The target is a phage tail assembly protein from Burkholderiaceae, or possibly one domain of it. Its binding site combines hydrophobic and polar side chains on helices with neighbouring loops that offer backbone hydrogen bonds and acidic groups.

Target sequence: MNQPDEKTIPLRKPVKLGSGESEVVYDKLPLREPTAGELDKATSTGGSNIGIGITLIHLVSGLPKSAVEKLSQRDFAEANEYLAGFTDDGPTASAT

Starting binder, a helical minibinder of 64 residues: SMSEKEKRMVRIAERLAREAVERGDYRSGQRELKRTARENGAASNAFSLSYRFKQYVPAFERQQ

Co-folded model of the target and the binder:
């Protein structure tokens, strides 16, 4: 029901990278369904569950990994919950 | 390396996948997993836990 193909999360806490003239501010997080290759890349390192989420968000959002690492816990959780929706439509149409 | 909370949540995901296969209702199992993750302060793990749930399903289906 709430699993759109794309979702842009407005960040509760914008992320700032760099300083002075080089400062970049990210105030939203564009997400979409991951490709099989992106899933493979994010899950293949054997890292923590948090690290998997960071890598996947980086790949599907285009934000630098360092920006994703600075997401607030609430924004990071919302992103993870959205992406989890692409894995929770498991097949139940098959005969049991 | 995973924390003890993360390890516990992975075990819960495995159990919920087994139960989902047994009752033939995978969507309800995923919904319960998401709810349980939130209740345990593990919403930041929601994607990885849901992914692990889906990885367990084919193995448990072969056990049916």

At the start, the binder's third helix lies across the site, placing Phe47 among target residues that include Leu39, Ile52, Leu56 and Leu83. Its second helix meets target Glu81 and the stretch from Thr87 onward. Each mutant changes binder residues in the best design so far and is compared with that design. All structures and binding effects here come from computation rather than measurement.

## Mutant 1: position 43

Introduced into the starting design, p.Ala43Val is predicted to impair binding. Binder Ala43, on the third helix, rests against target Glu81, and with valine the complex cannot be modelled confidently. A branched side chain may be too bulky here, so alanine stays.

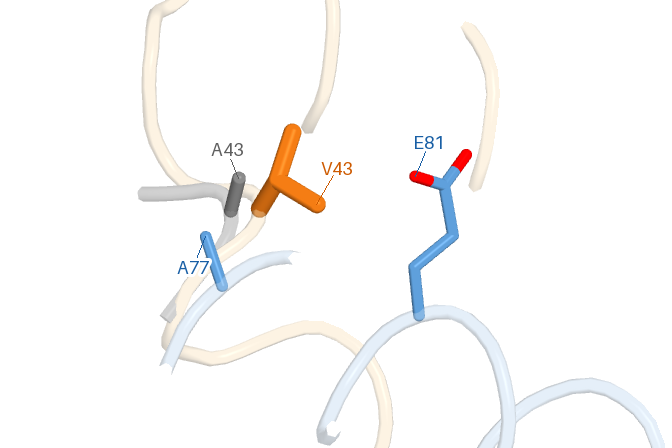
The p.Ala43Val mutation, with the old side chain in gray, the new one in orange, and target Ala77 and Glu81 in blue. These views use one predicted model apiece and draw its polar contacts as dashes; the discussion ignores those that don't recur across predictions.

## Mutant 2: position 30

The p.Gln30Glu mutation is expected to weaken binding. On the binder's second helix, Gln30 hydrogen-bonds to the backbone of target Thr87 and touches target Asp88. The mutant has no reliable placement and is dropped. Glutamate lacks glutamine's hydrogen-bond donor and brings negative charge near an aspartate, and either could explain the loss.

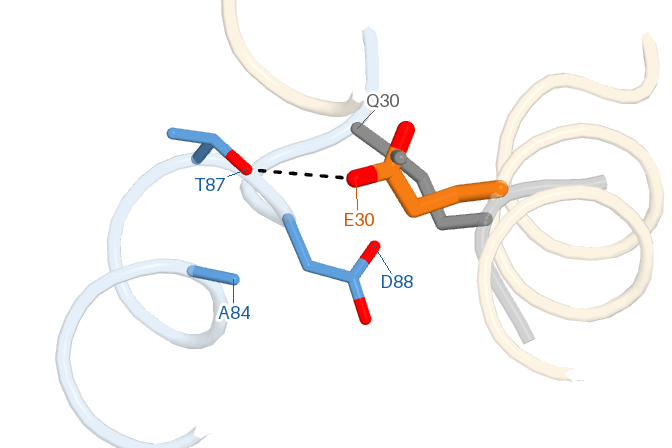
The p.Gln30Glu mutation beside target Ala84, Thr87 and Asp88.

## Mutant 3: positions 47, 51 and 52

Predicted binding for p.Phe47Val/p.Tyr51Trp/p.Arg52Pro is weaker than for the starting design. Beforehand, binder Phe47 occupies the hydrophobic patch, Tyr51 touches target Thr43, and Arg52 hydrogen-bonds to target Asn49. Afterward, no dependable binding mode emerges. Valine may underfill the patch and proline may distort the third helix, but the three effects cannot be separated. None of the mutations is kept.

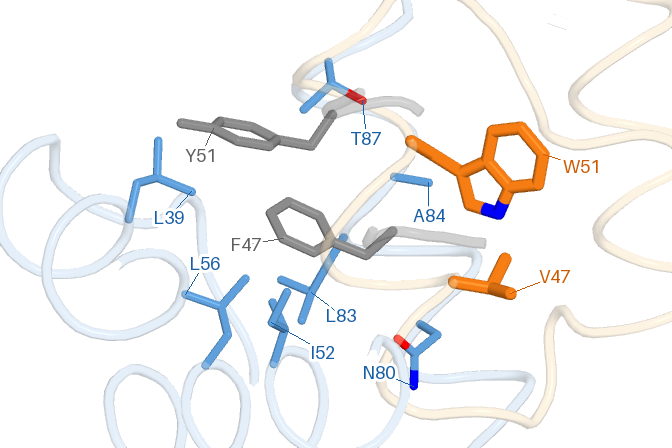
The p.Phe47Val/p.Tyr51Trp mutations, overlaid on the earlier design's pose, with target residues including Leu39, Ile52, Leu56 and Leu83.

## Mutant 4: position 30

The p.Gln30Arg mutant is computed to bind more tightly than the starting design. Arginine preserves glutamine's hydrogen bond to the backbone of target Thr87 and its contact with target Asp88, and adds a bond to the threonine's side chain. A long, positive hydrogen-bond donor plausibly suits this acidic region. Elsewhere, binder Asn45 gains a hydrogen bond to target Asn49, while binder Ser50 loses one to the backbone of target Ala84. This becomes the best design so far.

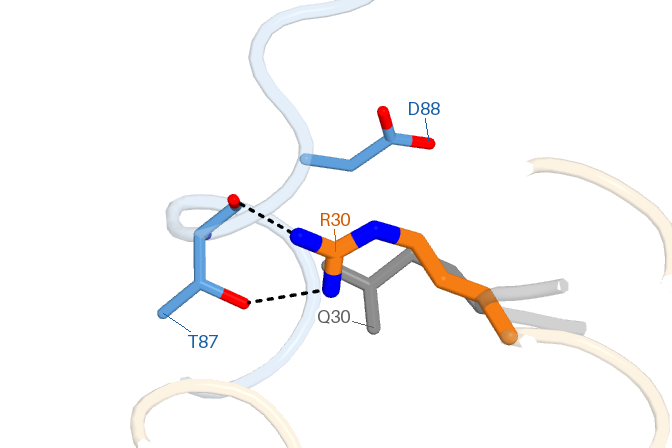
The p.Gln30Arg mutation with target Thr87 and Asp88.

## Mutant 5: position 6

Following p.Glu6Tyr, modelled binding is much weaker. Glu6, on the binder's first helix, hydrogen-bonds to the backbone of target Ile50, whereas the tyrosine mutant cannot be placed with confidence. A carboxylate is a good partner for backbone amides, a role that a bulky ring probably cannot fill. Glutamate stays.

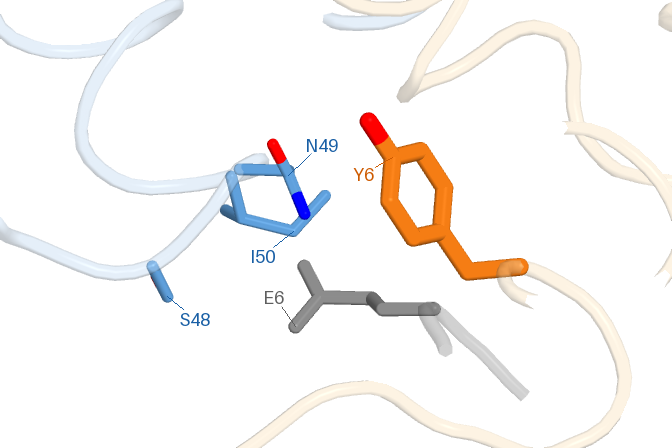
The p.Glu6Tyr mutation near target Ser48, Asn49 and Ile50.

## Mutant 6: position 31

With p.Arg31Ala, the binder is predicted to hold the target far more tightly. Neither residue at this second-helix position makes lasting contact with the target, although binder Ser50 regains its hydrogen bond to the backbone of target Ala84. The contacts do not account for so large a gain, which may be indirect. Ala31 is carried forward alongside Arg30.

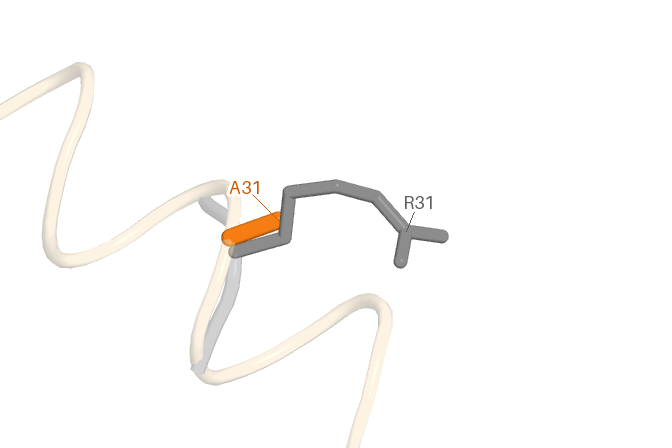
The p.Arg31Ala mutation, with no target residue near enough to be drawn.

## Mutant 7: positions 44 and 54

Swapped into the best design so far, p.Ser44Leu/p.Lys54His severely impairs predicted binding. On the third helix, binder Ser44 touches target Phe76 and bonds through its own backbone to target Asn80, while binder Lys54 lies against target Thr87. The mutant yields no trustworthy complex and is set aside. Leucine may crowd its neighbours, but the histidine could also be responsible.

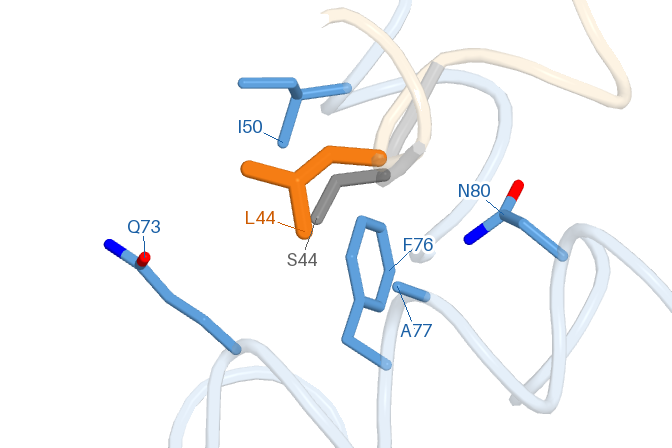
The p.Ser44Leu mutation among target Ile50, Gln73, Phe76, Ala77 and Asn80.

## Mutant 8: positions 48 and 50

The p.Ser48Ala/p.Ser50His pair is expected to improve binding greatly. Binder Ala48 gives up serine's hydrogen bond to the backbone of target Asn49, but still touches that residue and now meets target Ile52. Binder His50 trades serine's hydrogen bonds to target Ala84 and Thr87 for packing against both. Further along the helix, binder Lys54 gains a salt bridge to target Asp89.

Around a hydrophobic patch, close packing may be worth more than hydroxyl groups that must shed water to bind. Neither mutation can be credited alone, and both are carried forward.

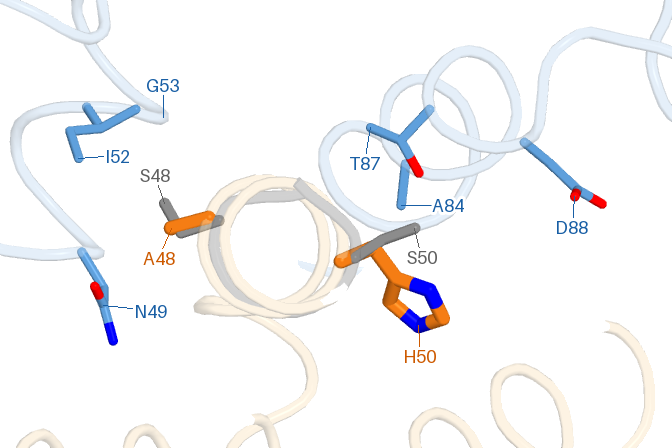
The p.Ser48Ala/p.Ser50His mutations with target residues including Asn49, Ile52, Ala84 and Thr87.

## Mutant 9: position 44

Computed binding strength for p.Ser44Asp is about level with the best design so far. Aspartate keeps serine's contacts, reaches target Ile50 and Ala77, and hydrogen-bonds to target Gln73. The backbone of binder Phe47 also gains a bond to target Asn80. The added contacts bring no clear advantage, so the mutant is not adopted.

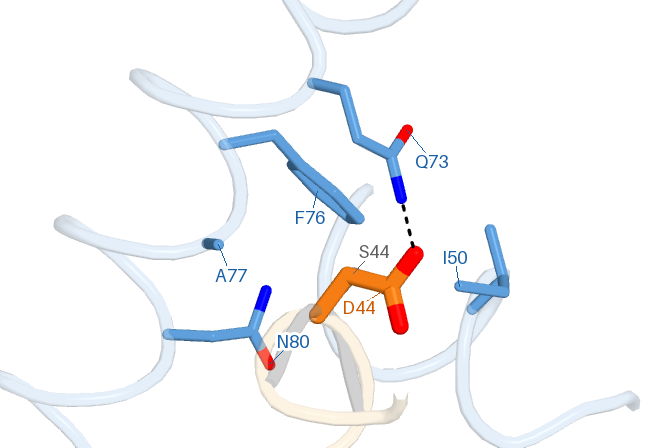
The p.Ser44Asp mutation among target Ile50, Gln73, Phe76, Ala77 and Asn80.

## Mutant 10: position 51

The p.Tyr51Val mutant is predicted to bind far less tightly than the best design so far. Valine still touches target Thr43, as tyrosine does, but binder Glu6 no longer rests against target Asn49. These small changes do not fully explain the drop, though the ring may cover surface that valine cannot reach. Tyrosine stays.

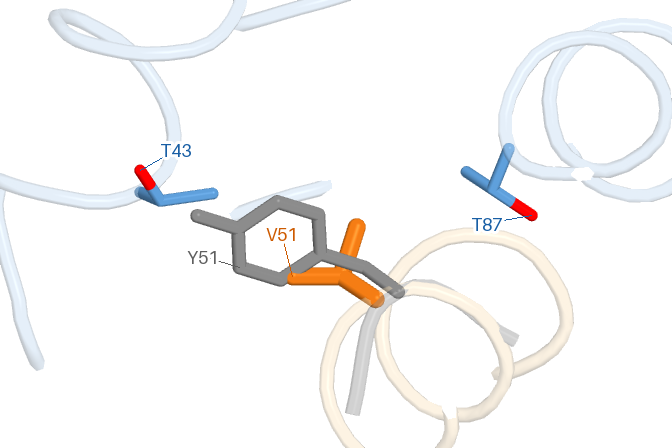
The p.Tyr51Val mutation with target Thr43 and Thr87.

## Mutant 11: positions 45, 47 and 51

Following p.Asn45Thr/p.Phe47Tyr/p.Tyr51Asn, binding is expected to be much weaker. The mutations replace the binder residues that bond to target Asn49, fill the hydrophobic patch and cover target Thr43, respectively, and the resulting complex is uncertain. Burying a tyrosine hydroxyl among leucines may be costly, but any of the three could contribute. All are discarded.

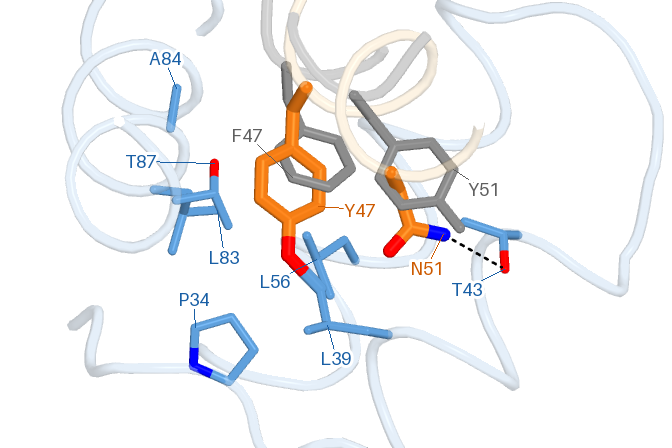
The p.Phe47Tyr/p.Tyr51Asn mutations with target residues including Leu39, Thr43, Leu56 and Leu83.

## Mutant 12: position 6

With p.Glu6Ile, the modelled binder holds the target far less tightly. Binder Glu6 now touches target Ser48 and hydrogen-bonds to the backbone of target Asn49 and Ile50. Isoleucine's side chain cannot form such bonds, which may be why the mutant finds no convincing position. Glutamate is retained.

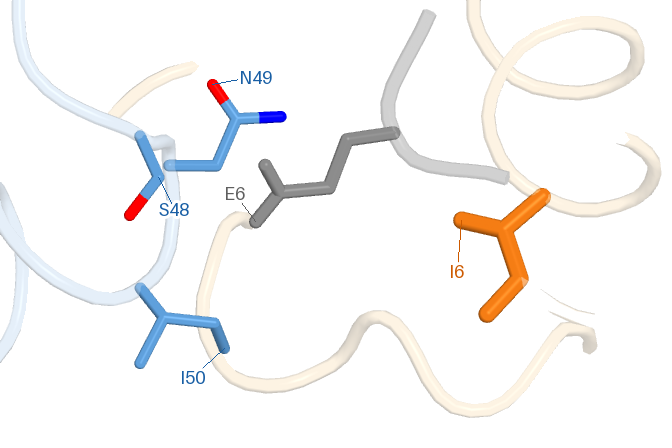
The p.Glu6Ile mutation, overlaid on the earlier design's pose, beside target Ser48, Asn49 and Ile50.

## Mutant 13: positions 44, 45 and 50

Placed in the best design so far, p.Ser44Asp/p.Asn45Gln/p.His50Ala leaves predicted binding essentially unaltered. Binder Asp44 again adds contacts with target Ile50, Gln73 and Ala77, and binder Gln45 preserves the hydrogen bond to target Asn49. Binder Ala50 touches target Ala84 but no longer Thr87. Histidine thus seems dispensable in this combination, but without a gain the mutant is not kept.

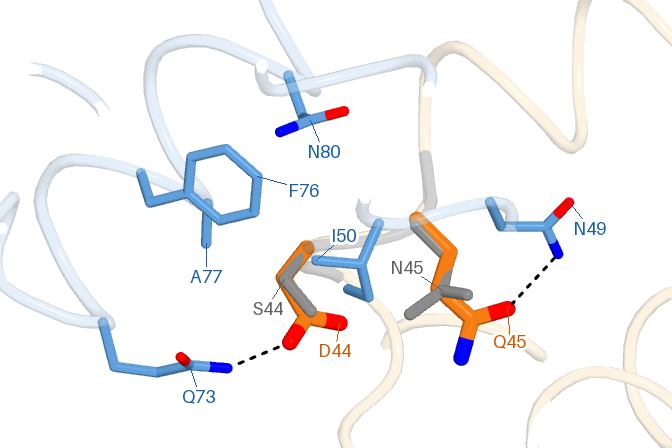
The p.Ser44Asp/p.Asn45Gln mutations with target residues including Asn49, Gln73, Phe76 and Asn80.

## Mutant 14: position 47

The p.Phe47Trp mutation is expected to weaken binding sharply. Binder Phe47 nestles among target Leu39, Ile52, Leu56, Leu83, Ala84 and Thr87, while tryptophan gives no reliable bound structure. The pocket probably fits a phenyl ring too closely to admit the larger indole. Phenylalanine stays.

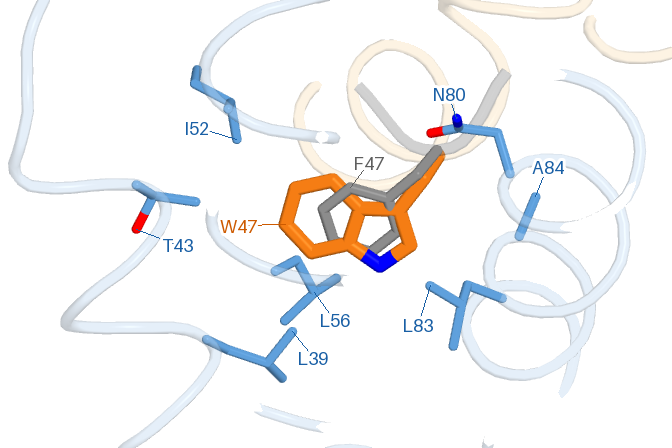
The p.Phe47Trp mutation amid target residues including Leu39, Ile52, Leu56 and Leu83.

## Mutant 15: position 30

Modelled binding strength for p.Arg30Tyr is far lower than for the best design so far. Tyrosine still touches target Thr87 and Asp88 and bonds to the threonine's backbone. It loses the bond to that threonine's side chain, along with the salt bridge that arginine makes to the aspartate in this design. Those polar links appear to matter, and arginine is retained.

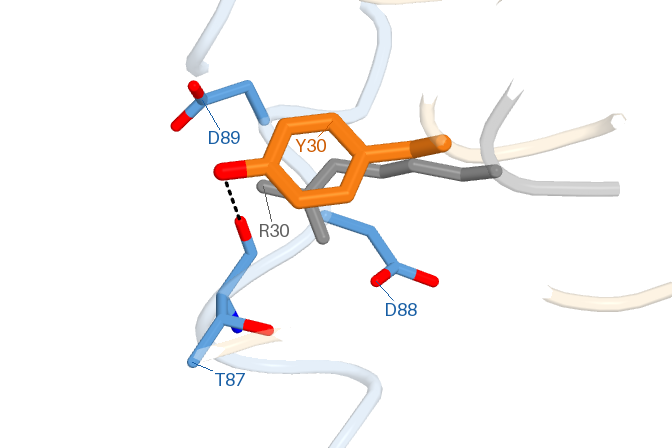
The p.Arg30Tyr mutation beside target Thr87, Asp88 and Asp89.

## Mutant 16: position 46

The p.Ala46Val mutant is computed to bind much less tightly than the best design so far. Binder Ala46 sits against target Asn80 and Glu81, and valine leaves the binding mode unresolved. The two helices probably approach too closely here for a branched side chain, so alanine stays.

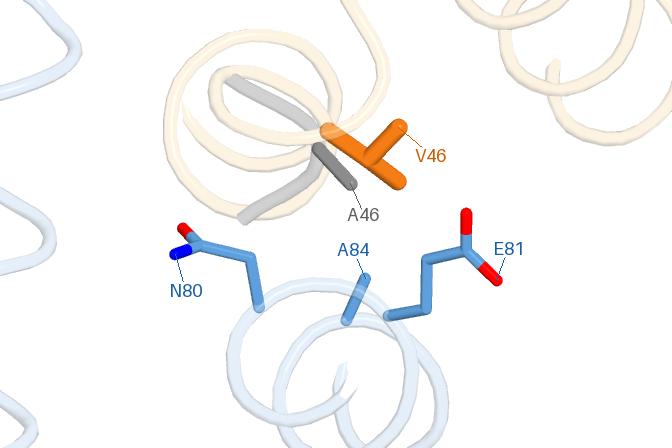
The p.Ala46Val mutation with target Asn80, Glu81 and Ala84.

## Mutant 17: positions 44, 58 and 63

Following p.Ser44Asp/p.Pro58Glu/p.Gln63Ala, predicted binding is stronger. Binder Asp44 adds packing against target Ile50 and Ala77 and a hydrogen bond to target Gln73. The backbone of binder Phe47 gains a bond to target Asn80, while binder Lys54 loses contact with target Thr87.

Binder positions 58 and 63, late in the third helix, have no consistent target contact before or after. Because Asp44 alone makes little difference, one or both probably contribute, perhaps because removing proline steadies the helix. All three mutations are carried forward.

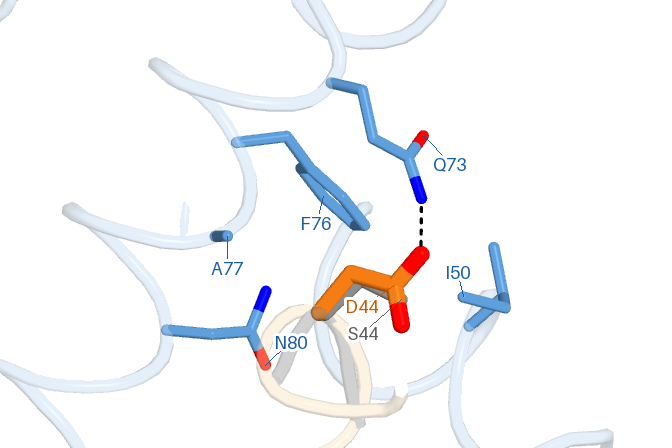
The p.Ser44Asp mutation with target Ile50, Gln73, Phe76, Ala77 and Asn80.

## Mutant 18: position 6

With p.Glu6Pro, the binder is expected to grip the target far less tightly. Proline only grazes target Asn49, and glutamate's hydrogen bonds to the backbone of target Asn49 and Ile50 disappear. Binder Met2 also loses contact with target Ser48, suggesting that glutamate anchors this end of the binder. The mutation is discarded.

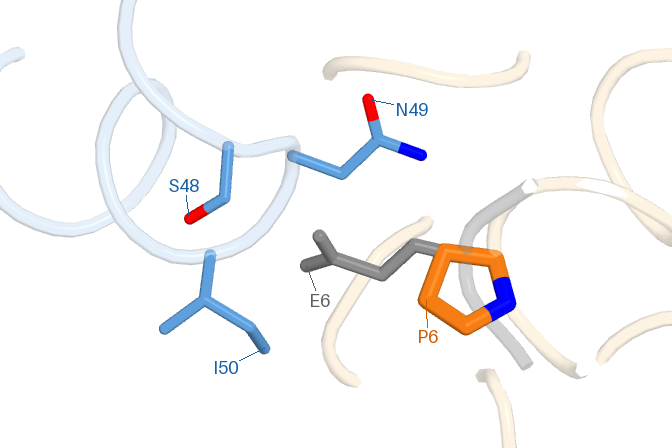
The p.Glu6Pro mutation near target Ser48, Asn49 and Ile50.

## Mutant 19: position 44

Swapped into the best design so far, p.Asp44Asn does not appreciably alter computed binding. Asparagine reproduces aspartate's packing against target Ile50, Phe76 and Ala77 and its hydrogen bonds to target Gln73 and Asn80. Negative charge therefore seems unnecessary here, though with nothing gained, aspartate stays.

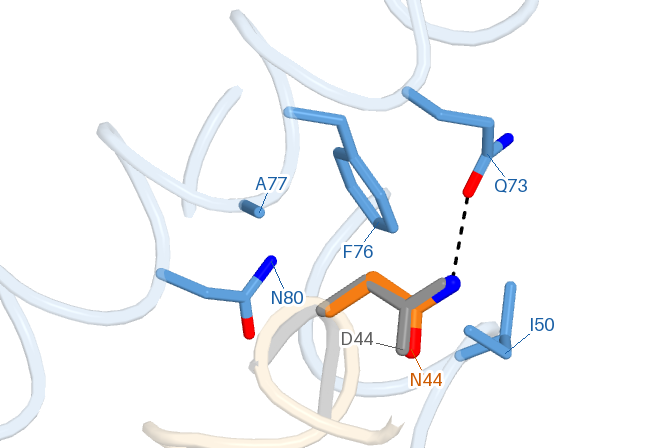
The p.Asp44Asn mutation among target Ile50, Gln73, Phe76, Ala77 and Asn80.

## The resulting design

The best design overall is mutant 17, which is predicted to bind far better than the start and has a confidently modelled interface. It carries p.Gln30Arg/p.Arg31Ala/p.Ser44Asp/p.Ser48Ala/p.Ser50His/p.Pro58Glu/p.Gln63Ala.

Final sequence: SMSEKEKRMVRIAERLAREAVERGDYRSGRAELKRTARENGAADNAFALHYRFKQYVEAFERAQ

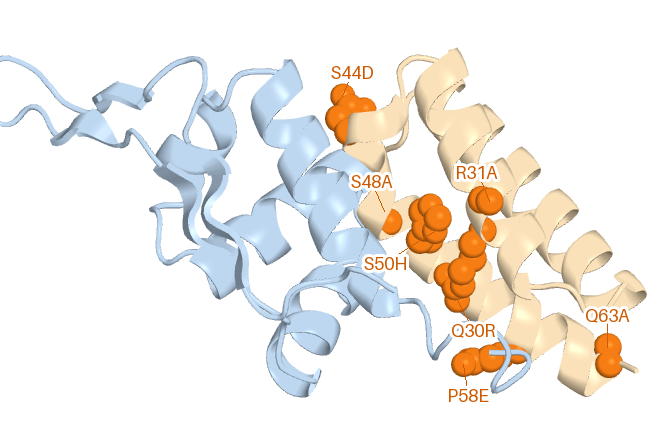
The whole final complex, with the target in pale blue, the binder in pale orange, and side chains that differ from the start as orange spheres.

## What this target wants

The predictions favor a binder helix that sets Phe47 into the hydrophobic pocket formed by target Leu39, Ile52, Leu56 and Leu83, with binder Tyr51 covering target Thr43. They also favor polar anchors on either side: binder Glu6 bonding to the backbone of target Asn49 and Ile50, and binder Arg30 engaging target Thr87 and Asp88.

Around that core, the preferred binder side chains are alanine at 43 and 46 and a small polar residue at 44, where serine, aspartate and asparagine all fit. Binder Ala48 and His50 are favored together over a pair of serines. Positions without direct contact also deserve attention, as binder Ala31 shows and the changes at 58 and 63 suggest.

The predictions argue against valine at binder positions 43, 46 or 51, tryptophan at 47, glutamate or tyrosine at 30, and aromatic or nonpolar replacements for Glu6. Extra contacts alone do not ensure stronger predicted binding, and the favored designs combine a close fit around the pocket with both polar anchors intact.